# Changing a nanobody against a HigA family antidote protein

The target is a HigA family addiction module antidote protein from Verrucomicrobiae, possibly a single domain of it.

Target sequence: MNLKTNPAAGLIHDELEARGIAASRAAEGMHIPRSRLSDIFGGRKGVSVDTALRIERYLGISASLLMRLQADFDLSKATREKGAELKRTIKPLTV

Starting nanobody and first baseline, numbered sequentially rather than by an antibody scheme: DVQLVESGGGSVQAGGSLRLSCAASGRSFSSYTYAWFRQAPGKEREFVVAIVLRFNFTSYADSVKGRFTISVDNAKDTVYLQMNSLKPEDTAVYYCAARRSASNLREGYDYWGLGTQVTVSS

Here is the predicted structure of the unmutated complex.
Amino acid sequence: MNLKTNPAAGLIHDELEARGIAASRAAEGMHIPRSRLSDIFGGRKGVSVDTALRIERYLGISASLLMRLQADFDLSKATREKGAELKRTIKPLTV
Amino acid sequence: DVQLVESGGGSVQAGGSLRLSCAASGRSFSSYTYAWFRQAPGKEREFVVAIVLRFNFTSYADSVKGRFTISVDNAKDTVYLQMNSLKPEDTAVYYCAARRSASNLREGYDYWGLGTQVTVSS
């Protein structure tokens, strides 16, 4: 749970690089704003369900894999930022 | 590059279990996507299951969900297929396959074993 960068973004970037596809061309093929991929790669945005489905259609990367990787990243980040507070304020159910 | 050797095939009665092994040799075991395929006589080779080892992500064919489980032993560079509740229609030669990409888990595999026979009698 020590994810410093978004593994979903990394996987998408690696697949585009391996195929020699420019991010702007991929964004056009997916019918998303050109800035969305650069924001994902730059860590400013996560991968949404809609974007994951478009990536699956365009590149063949499982949308389910992308969403799990995104969730792993979101959980890792939230645990670092909020984990101690949640442990203080919410007690495990003992029954 | 990776070389793949399957083992563990055999004959069982319907309802029985088998575990197949796929020993991988070469560098970077954990950087590959591994899959099992099967081919019955007179039929096309069909996808069974894949694991994207880098992410521990699995995807099963609908026909085997709940009965088959893919797993790995990183210390032995080995991929396993546990097959439970076997049916006569599972009879086939089972192949281990590998590729580097996580795209399109059902095709485009570059490395293949020679296969191991599984026979399920009714």

All structures and binding effects here are computed, and only experiments could confirm them.

## Round 1: F57W

What happens when the binder's Phe57, in CDR2, becomes tryptophan?

Result: Predicted binding is reduced, and the baseline stays. Phe57 lies against the target's Ser62, Ser64, Leu65 and Arg68. Tryptophan offers a larger aromatic surface but also needs more room. The variant cannot be placed reliably on the target, so the cause of the loss is unclear.

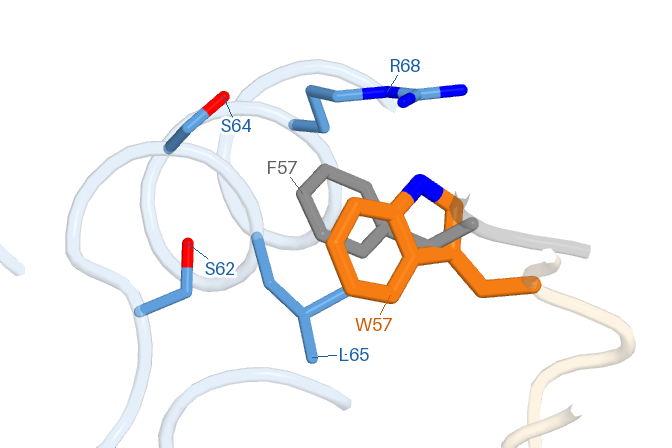
F57W near target Ser62, Ser64, Leu65 and Arg68, with the old side chain in gray, the new one in orange and target residues in blue. Dashes in these pictures mark polar contacts in a single prediction; the discussion ignores those that don't recur across predictions.

## Round 2: N56G

How does glycine compare with asparagine at CDR2 position 56?

Result: The change is predicted to weaken binding and is dropped. The backbone of the binder's Asn56 forms a hydrogen bond with target Arg68. Glycine has the same backbone groups, but its flexibility may make that geometry harder to hold. The variant's position on the target is uncertain.

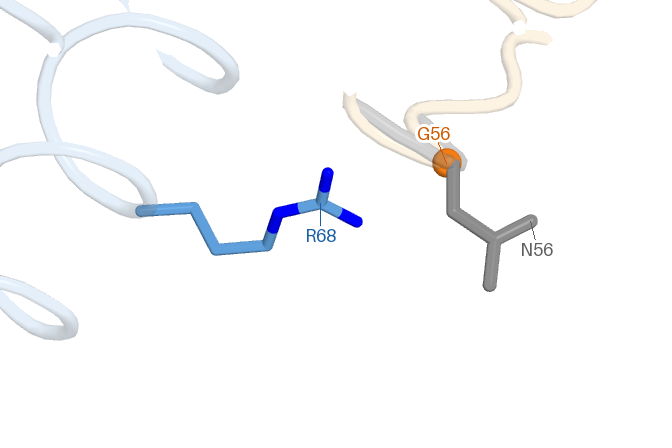
N56G laid onto the earlier design's pose, with target Arg68.

## Round 3: Y34F, F57W, R100K and S103A

What is the combined effect of Y34F in CDR1, F57W in CDR2, and R100K and S103A in CDR3?

Result: Predicted affinity increases, and this design becomes the baseline. The binder's Ser103 gives up hydrogen bonds to target Arg19 and the Leu59 backbone, and Ala103 makes a nonpolar contact with target Ile61 instead. Trp57 rests against the target's Ser64, Leu65 and Arg68, without phenylalanine's contact to Ser62. Binder positions 34 and 100 have no lasting contact before or after.

No single change can take the credit. F57W alone reduces predicted binding, so its effect may depend on the other changes, or their benefit may outweigh its cost.

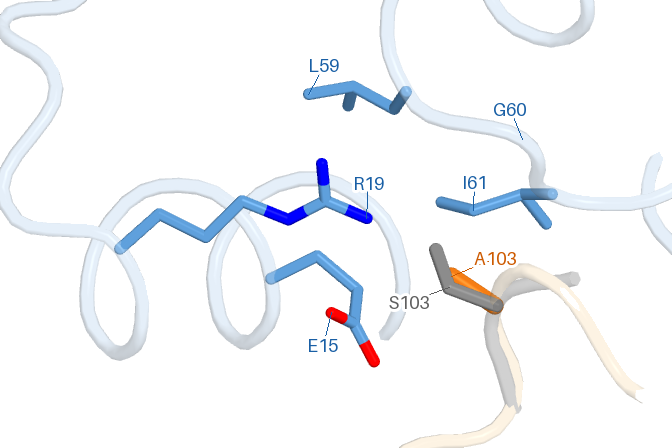
S103A with target Glu15, Arg19, Leu59, Gly60 and Ile61.

## Round 4: F55M

What follows when methionine replaces Phe55 in CDR2?

Result: Predicted binding is greatly reduced, so Phe55 stays. Its ring sits against the target's Leu11, Leu65 and Leu69, while its backbone hydrogen-bonds to target Arg68. Methionine is also hydrophobic, but the variant has no dependable placement. A flexible chain may cover these helical leucines less well than a rigid ring.

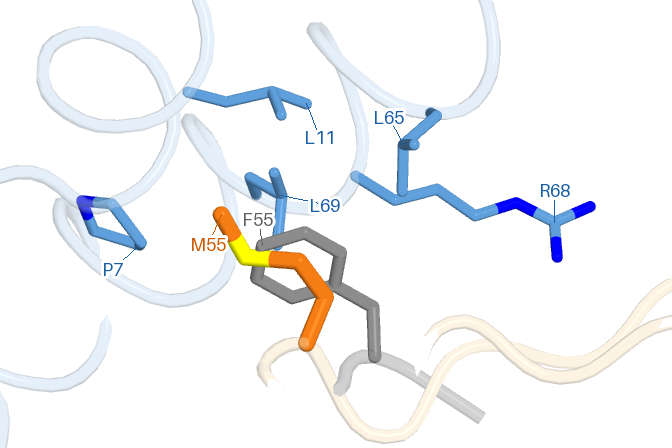
F55M with target Pro7, Leu11, Leu65, Arg68 and Leu69.

## Round 5: R54N, W57M, A103H and N104W

How does the binder respond to R54N and W57M in CDR2 together with A103H and N104W in CDR3?

Result: Predicted affinity decreases sharply, and none of the changes is kept. In the baseline, Arg54 forms a salt bridge with target Asp14, and Trp57 covers target Ser64, Leu65 and Arg68. Ala103 touches target Ile61, and Asn104 shares a backbone hydrogen bond with target Gly60.

The changes remove a charge and a ring from CDR2 and add bulk to CDR3. Any of these could matter, and the variant's placement is too uncertain to tell them apart.

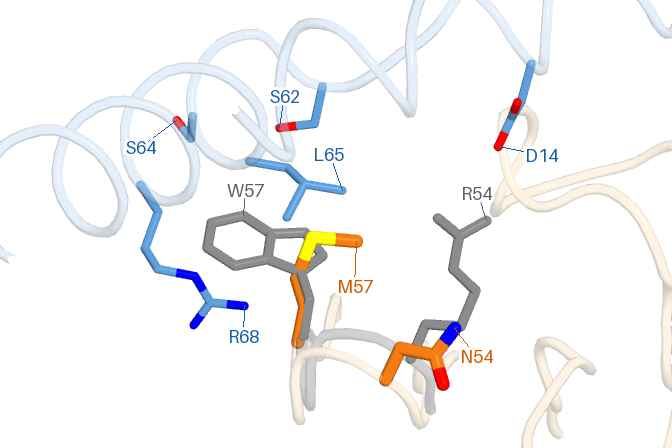
W57M and R54N laid onto the earlier design's pose, with target Asp14, Ser62, Ser64, Leu65 and Arg68.

## Round 6: S28G

What does replacing Ser28 in CDR1 with glycine do?

Result: Predicted binding is essentially unchanged, and the baseline keeps serine. Neither residue makes steady contact with the target, which may explain why losing the small polar side chain matters so little.

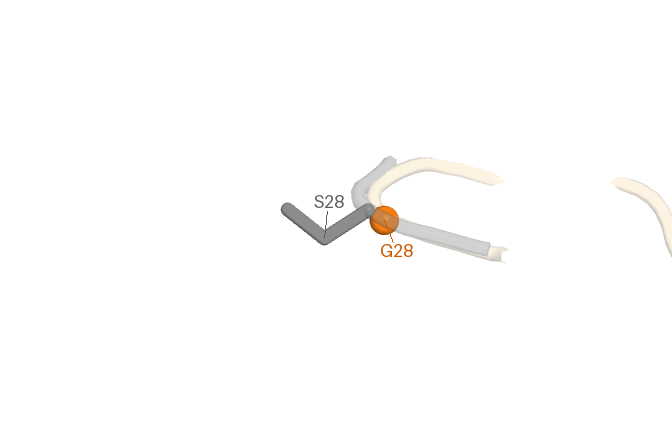
S28G, with no target residue close enough to be drawn.

## Round 7: W57Y

How does tyrosine fare in place of the binder's Trp57?

Result: The swap is predicted to impair binding and is set aside. Tryptophan lies across the target's Ser64, Leu65 and Arg68. Tyrosine offers a smaller ring with a hydroxyl group, and no clear binding arrangement emerges. Being aromatic is apparently not enough at this position.

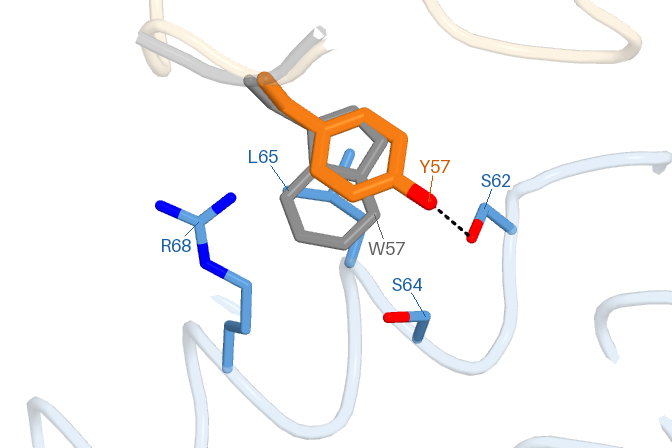
W57Y with target Ser62, Ser64, Leu65 and Arg68.

## Round 8: F55L

What is the effect of leucine at binder position 55?

Result: Predicted affinity decreases steeply, and the baseline stands. The variant cannot be positioned with confidence. Leucine is nonpolar, but it lacks the flat face that Phe55 presents to the target's Leu11, Leu65 and Leu69, so shape may matter as well as hydrophobicity.

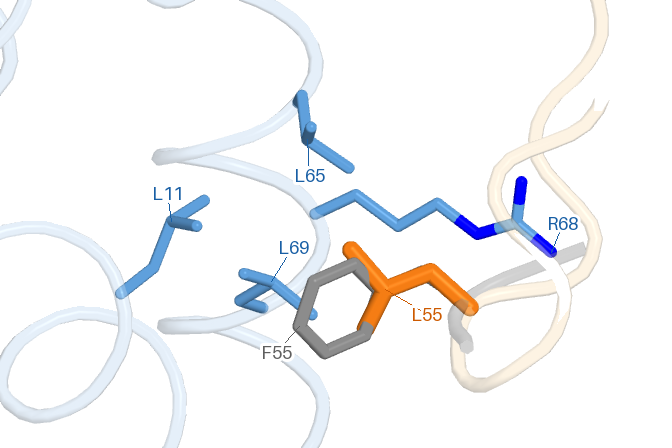
F55L with target Leu11, Leu65, Arg68 and Leu69.

## Round 9: F55I

What happens with isoleucine at the same position?

Result: This change is predicted to weaken binding greatly and is discarded. Isoleucine branches close to the backbone and, like leucine, has no ring. Nothing dependable is modelled in place of Phe55's contacts with the target's leucines and Arg68, which again suggests that nonpolar bulk alone is a poor substitute.

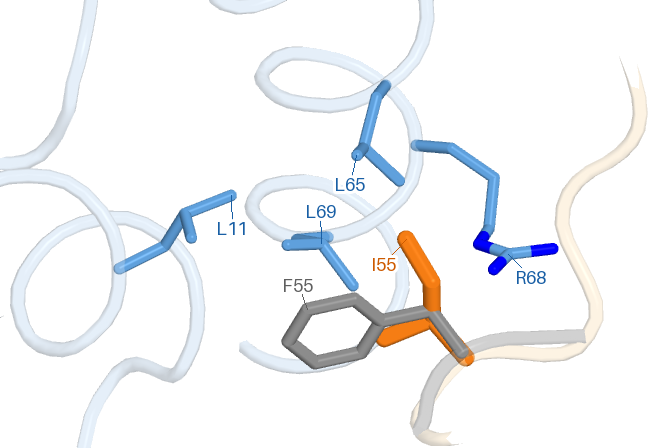
F55I laid onto the earlier design's pose, with target Leu11, Leu65, Arg68 and Leu69.

## Round 10: F55H

How does histidine compare with the binder's Phe55?

Result: Predicted binding is about the same, and phenylalanine is retained. His55 keeps the contacts with target Leu65 and Leu69 and the backbone hydrogen bond to target Arg68, but loses target Leu11. Elsewhere, the binder's Trp57 gains contact with target Ser62, while its Ala102 loses a backbone hydrogen bond to target Glu15.

Histidine is more polar than methionine, leucine or isoleucine, yet fares better. This suggests that the site favors a flat aromatic ring.

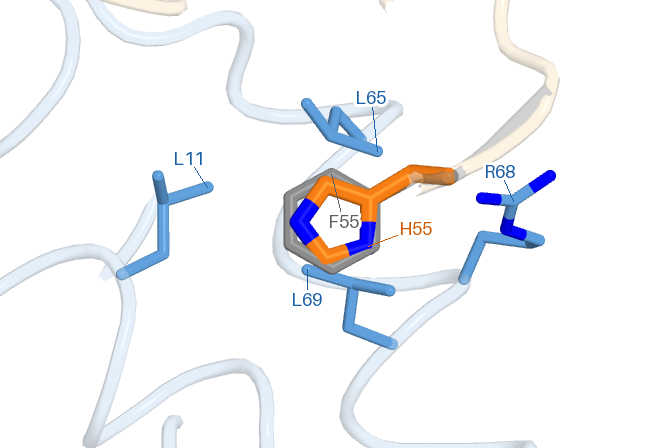
F55H with target Leu11, Leu65, Arg68 and Leu69.

## Round 11: W57E

What happens when the binder's Trp57 becomes glutamate?

Result: Predicted binding is severely reduced, so tryptophan stays. Glutamate could in principle pair with target Arg68, but the variant finds no convincing placement. The change removes the broad surface lying against target Ser64, Leu65 and Arg68, and a charge beside the nonpolar leucine is probably costly.

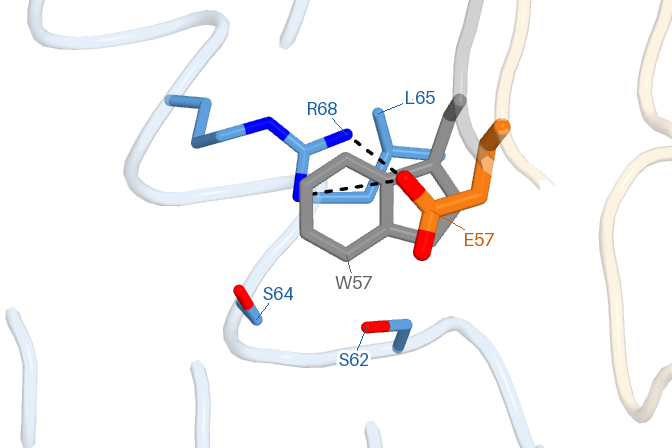
W57E with target Ser62, Ser64, Leu65 and Arg68.

## Round 12: R106G

What does glycine do in place of Arg106 in CDR3?

Result: The change is predicted to strengthen binding and joins the baseline. Neither residue touches the target consistently, so the contacts do not explain the gain. Removing a long, charged side chain might let the loop settle differently.

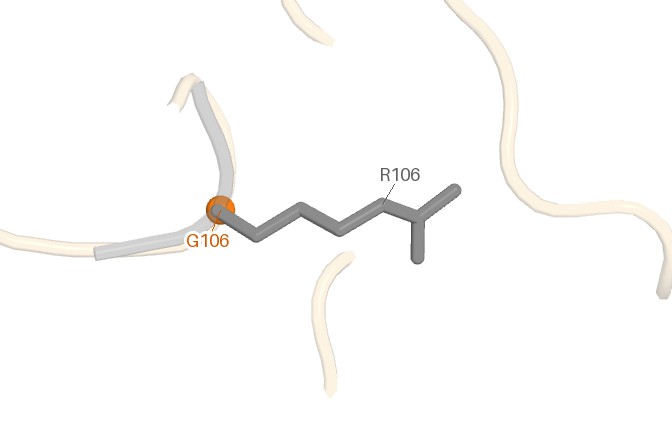
R106G, with no target residue close enough to be drawn.

## Round 13: S28G

How does S28G in CDR1 behave now that the baseline carries Gly106?

Result: Once more, predicted affinity shows no real change, and serine stays. As in round 6, binder position 28 has no persistent contact with the target as either residue.

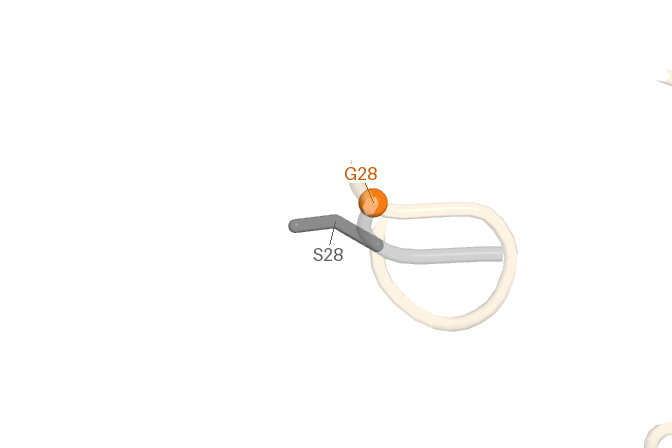
S28G, with no target residue near enough to appear.

## Round 14: R99K

What is the effect of exchanging Arg99 in CDR3 for lysine?

Result: Predicted binding is improved, and Lys99 is carried into the baseline. The change keeps the positive charge on a slimmer side chain. Neither residue has a stable contact with the target, so any explanation, such as a better fit within the binder, is speculative.

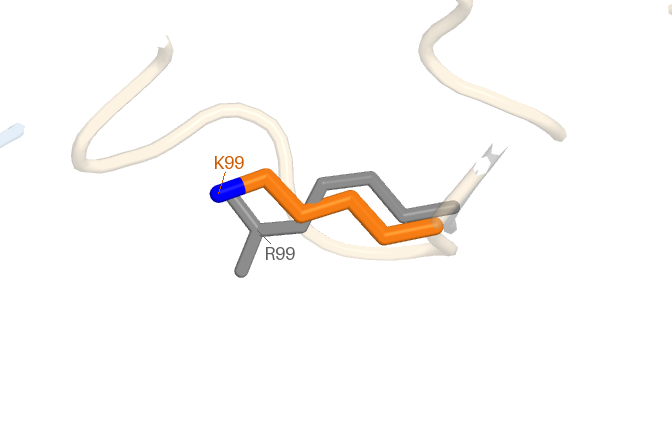
R99K, with no target residue close enough to be drawn.

## Round 15: R54G, F55T, A103S and N104M

What comes of combining R54G and F55T in CDR2 with A103S and N104M in CDR3?

Result: The set is predicted to impair binding severely and is dropped. In the baseline, Arg54 pairs with target Asp14, and Phe55 covers target Leu11, Leu65 and Leu69, now without its hydrogen bond to Arg68. Ala103 nestles against target Gly60 and Ile61, and the Asn104 backbone bonds to that of target Gly60.

The variant has no reliable binding arrangement. Losing both the salt bridge and the ring is a plausible cause, but no individual change is isolated.

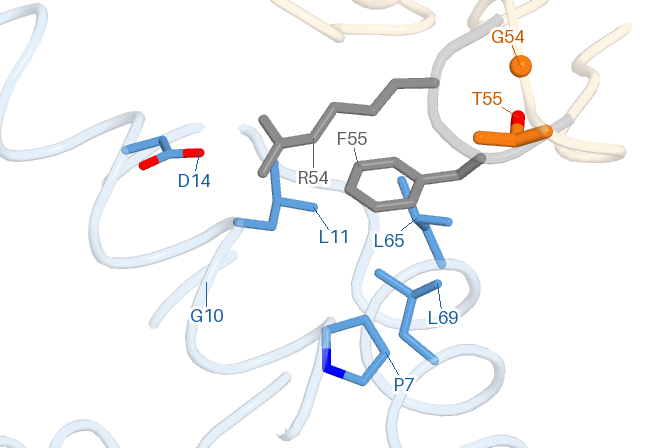
F55T and R54G laid onto the earlier design's pose, with target Pro7, Gly10, Leu11, Asp14, Leu65 and Leu69.

## Round 16: F55V

How does valine fare at binder position 55?

Result: Predicted affinity decreases, and Phe55 remains. Val55 touches target Leu65 and Leu69 and makes a backbone hydrogen bond to target Arg68, but does not reach target Leu11. The binder's Ala102 now contacts that leucine and loses its backbone hydrogen bond to target Glu15.

Histidine gives up the same contacts with little predicted cost, so the missing ring may be the difference. The contacts do not explain why valine costs less than the larger aliphatic residues, which were tried on an earlier baseline.

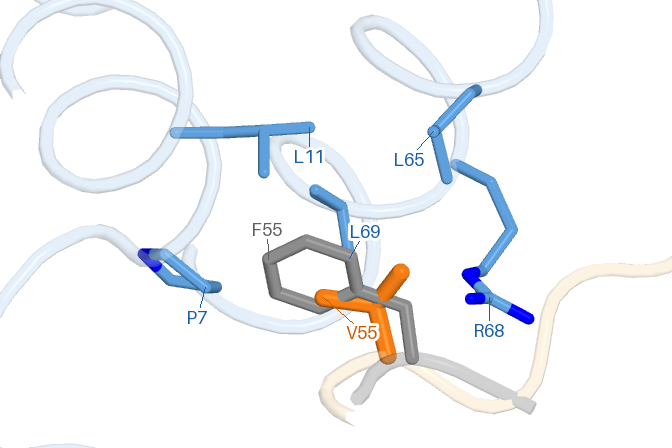
F55V with target Pro7, Leu11, Leu65, Arg68 and Leu69.

## Round 17: K100R

What happens when Lys100 in CDR3 returns to arginine?

Result: Predicted binding is effectively unchanged, and the baseline keeps lysine. Neither side chain engages the target steadily, although the binder's Asn104 gains a hydrogen bond to the backbone of target Leu59. Either positive residue seems acceptable in this design.

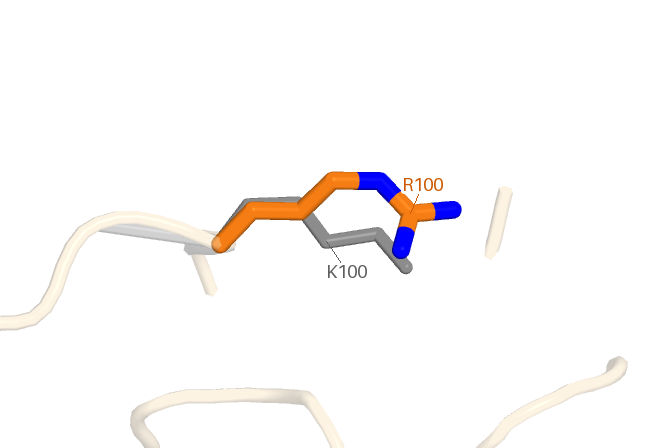
K100R, with no target residue close enough to be drawn.

## The final design

The best design overall is the baseline from round 14, carrying Y34F, F57W, R99K, R100K, S103A and R106G. Its predicted binding is greatly improved over the start, and its modelled interface is moderately confident.

Final sequence: DVQLVESGGGSVQAGGSLRLSCAASGRSFSSYTFAWFRQAPGKEREFVVAIVLRFNWTSYADSVKGRFTISVDNAKDTVYLQMNSLKPEDTAVYYCAAKKSAANLGEGYDYWGLGTQVTVSS

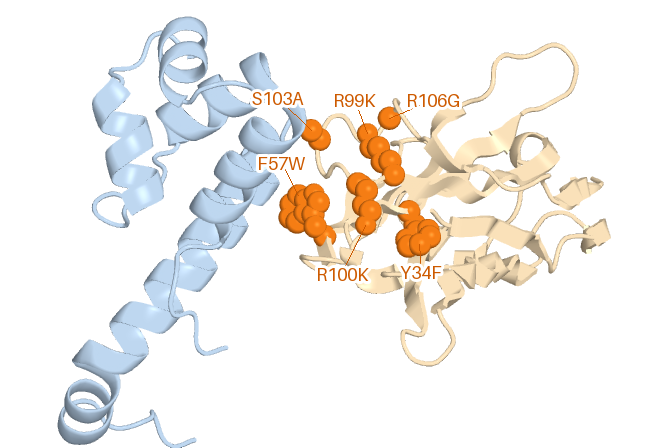
The whole final complex, with the target in pale blue, the binder in pale orange and side chains that differ from the start as orange spheres.

## What this target wants from a binder

The predictions favor a flat aromatic ring at binder position 55, against the target's helical Leu11, Leu65 and Leu69. Phenylalanine suits it and histidine does about as well, while methionine, leucine, isoleucine and valine all reduce predicted binding. At position 57, tryptophan over target Ser64, Leu65 and Arg68 is preferred to tyrosine and especially glutamate, though it is favored over phenylalanine only as part of the round 3 combination.

The best model also pairs the binder's Arg54 with target Asp14. In CDR3, Ser101 and the Ala102 backbone hydrogen-bond to target Glu15, the small Ala103 fits against the target's loop residues Gly60 and Ile61, and Asn104 bonds backbone to backbone with target Gly60. None of these binder residues is changed alone, so their individual importance is uncertain.

Away from the direct contacts, the predictions favor Lys99 and Gly106 in the binder. They argue against glycine at position 56, against losing the ring at 55, and against the sweeping changes tried across both contacting loops at positions 54, 103, 104 and their neighbors.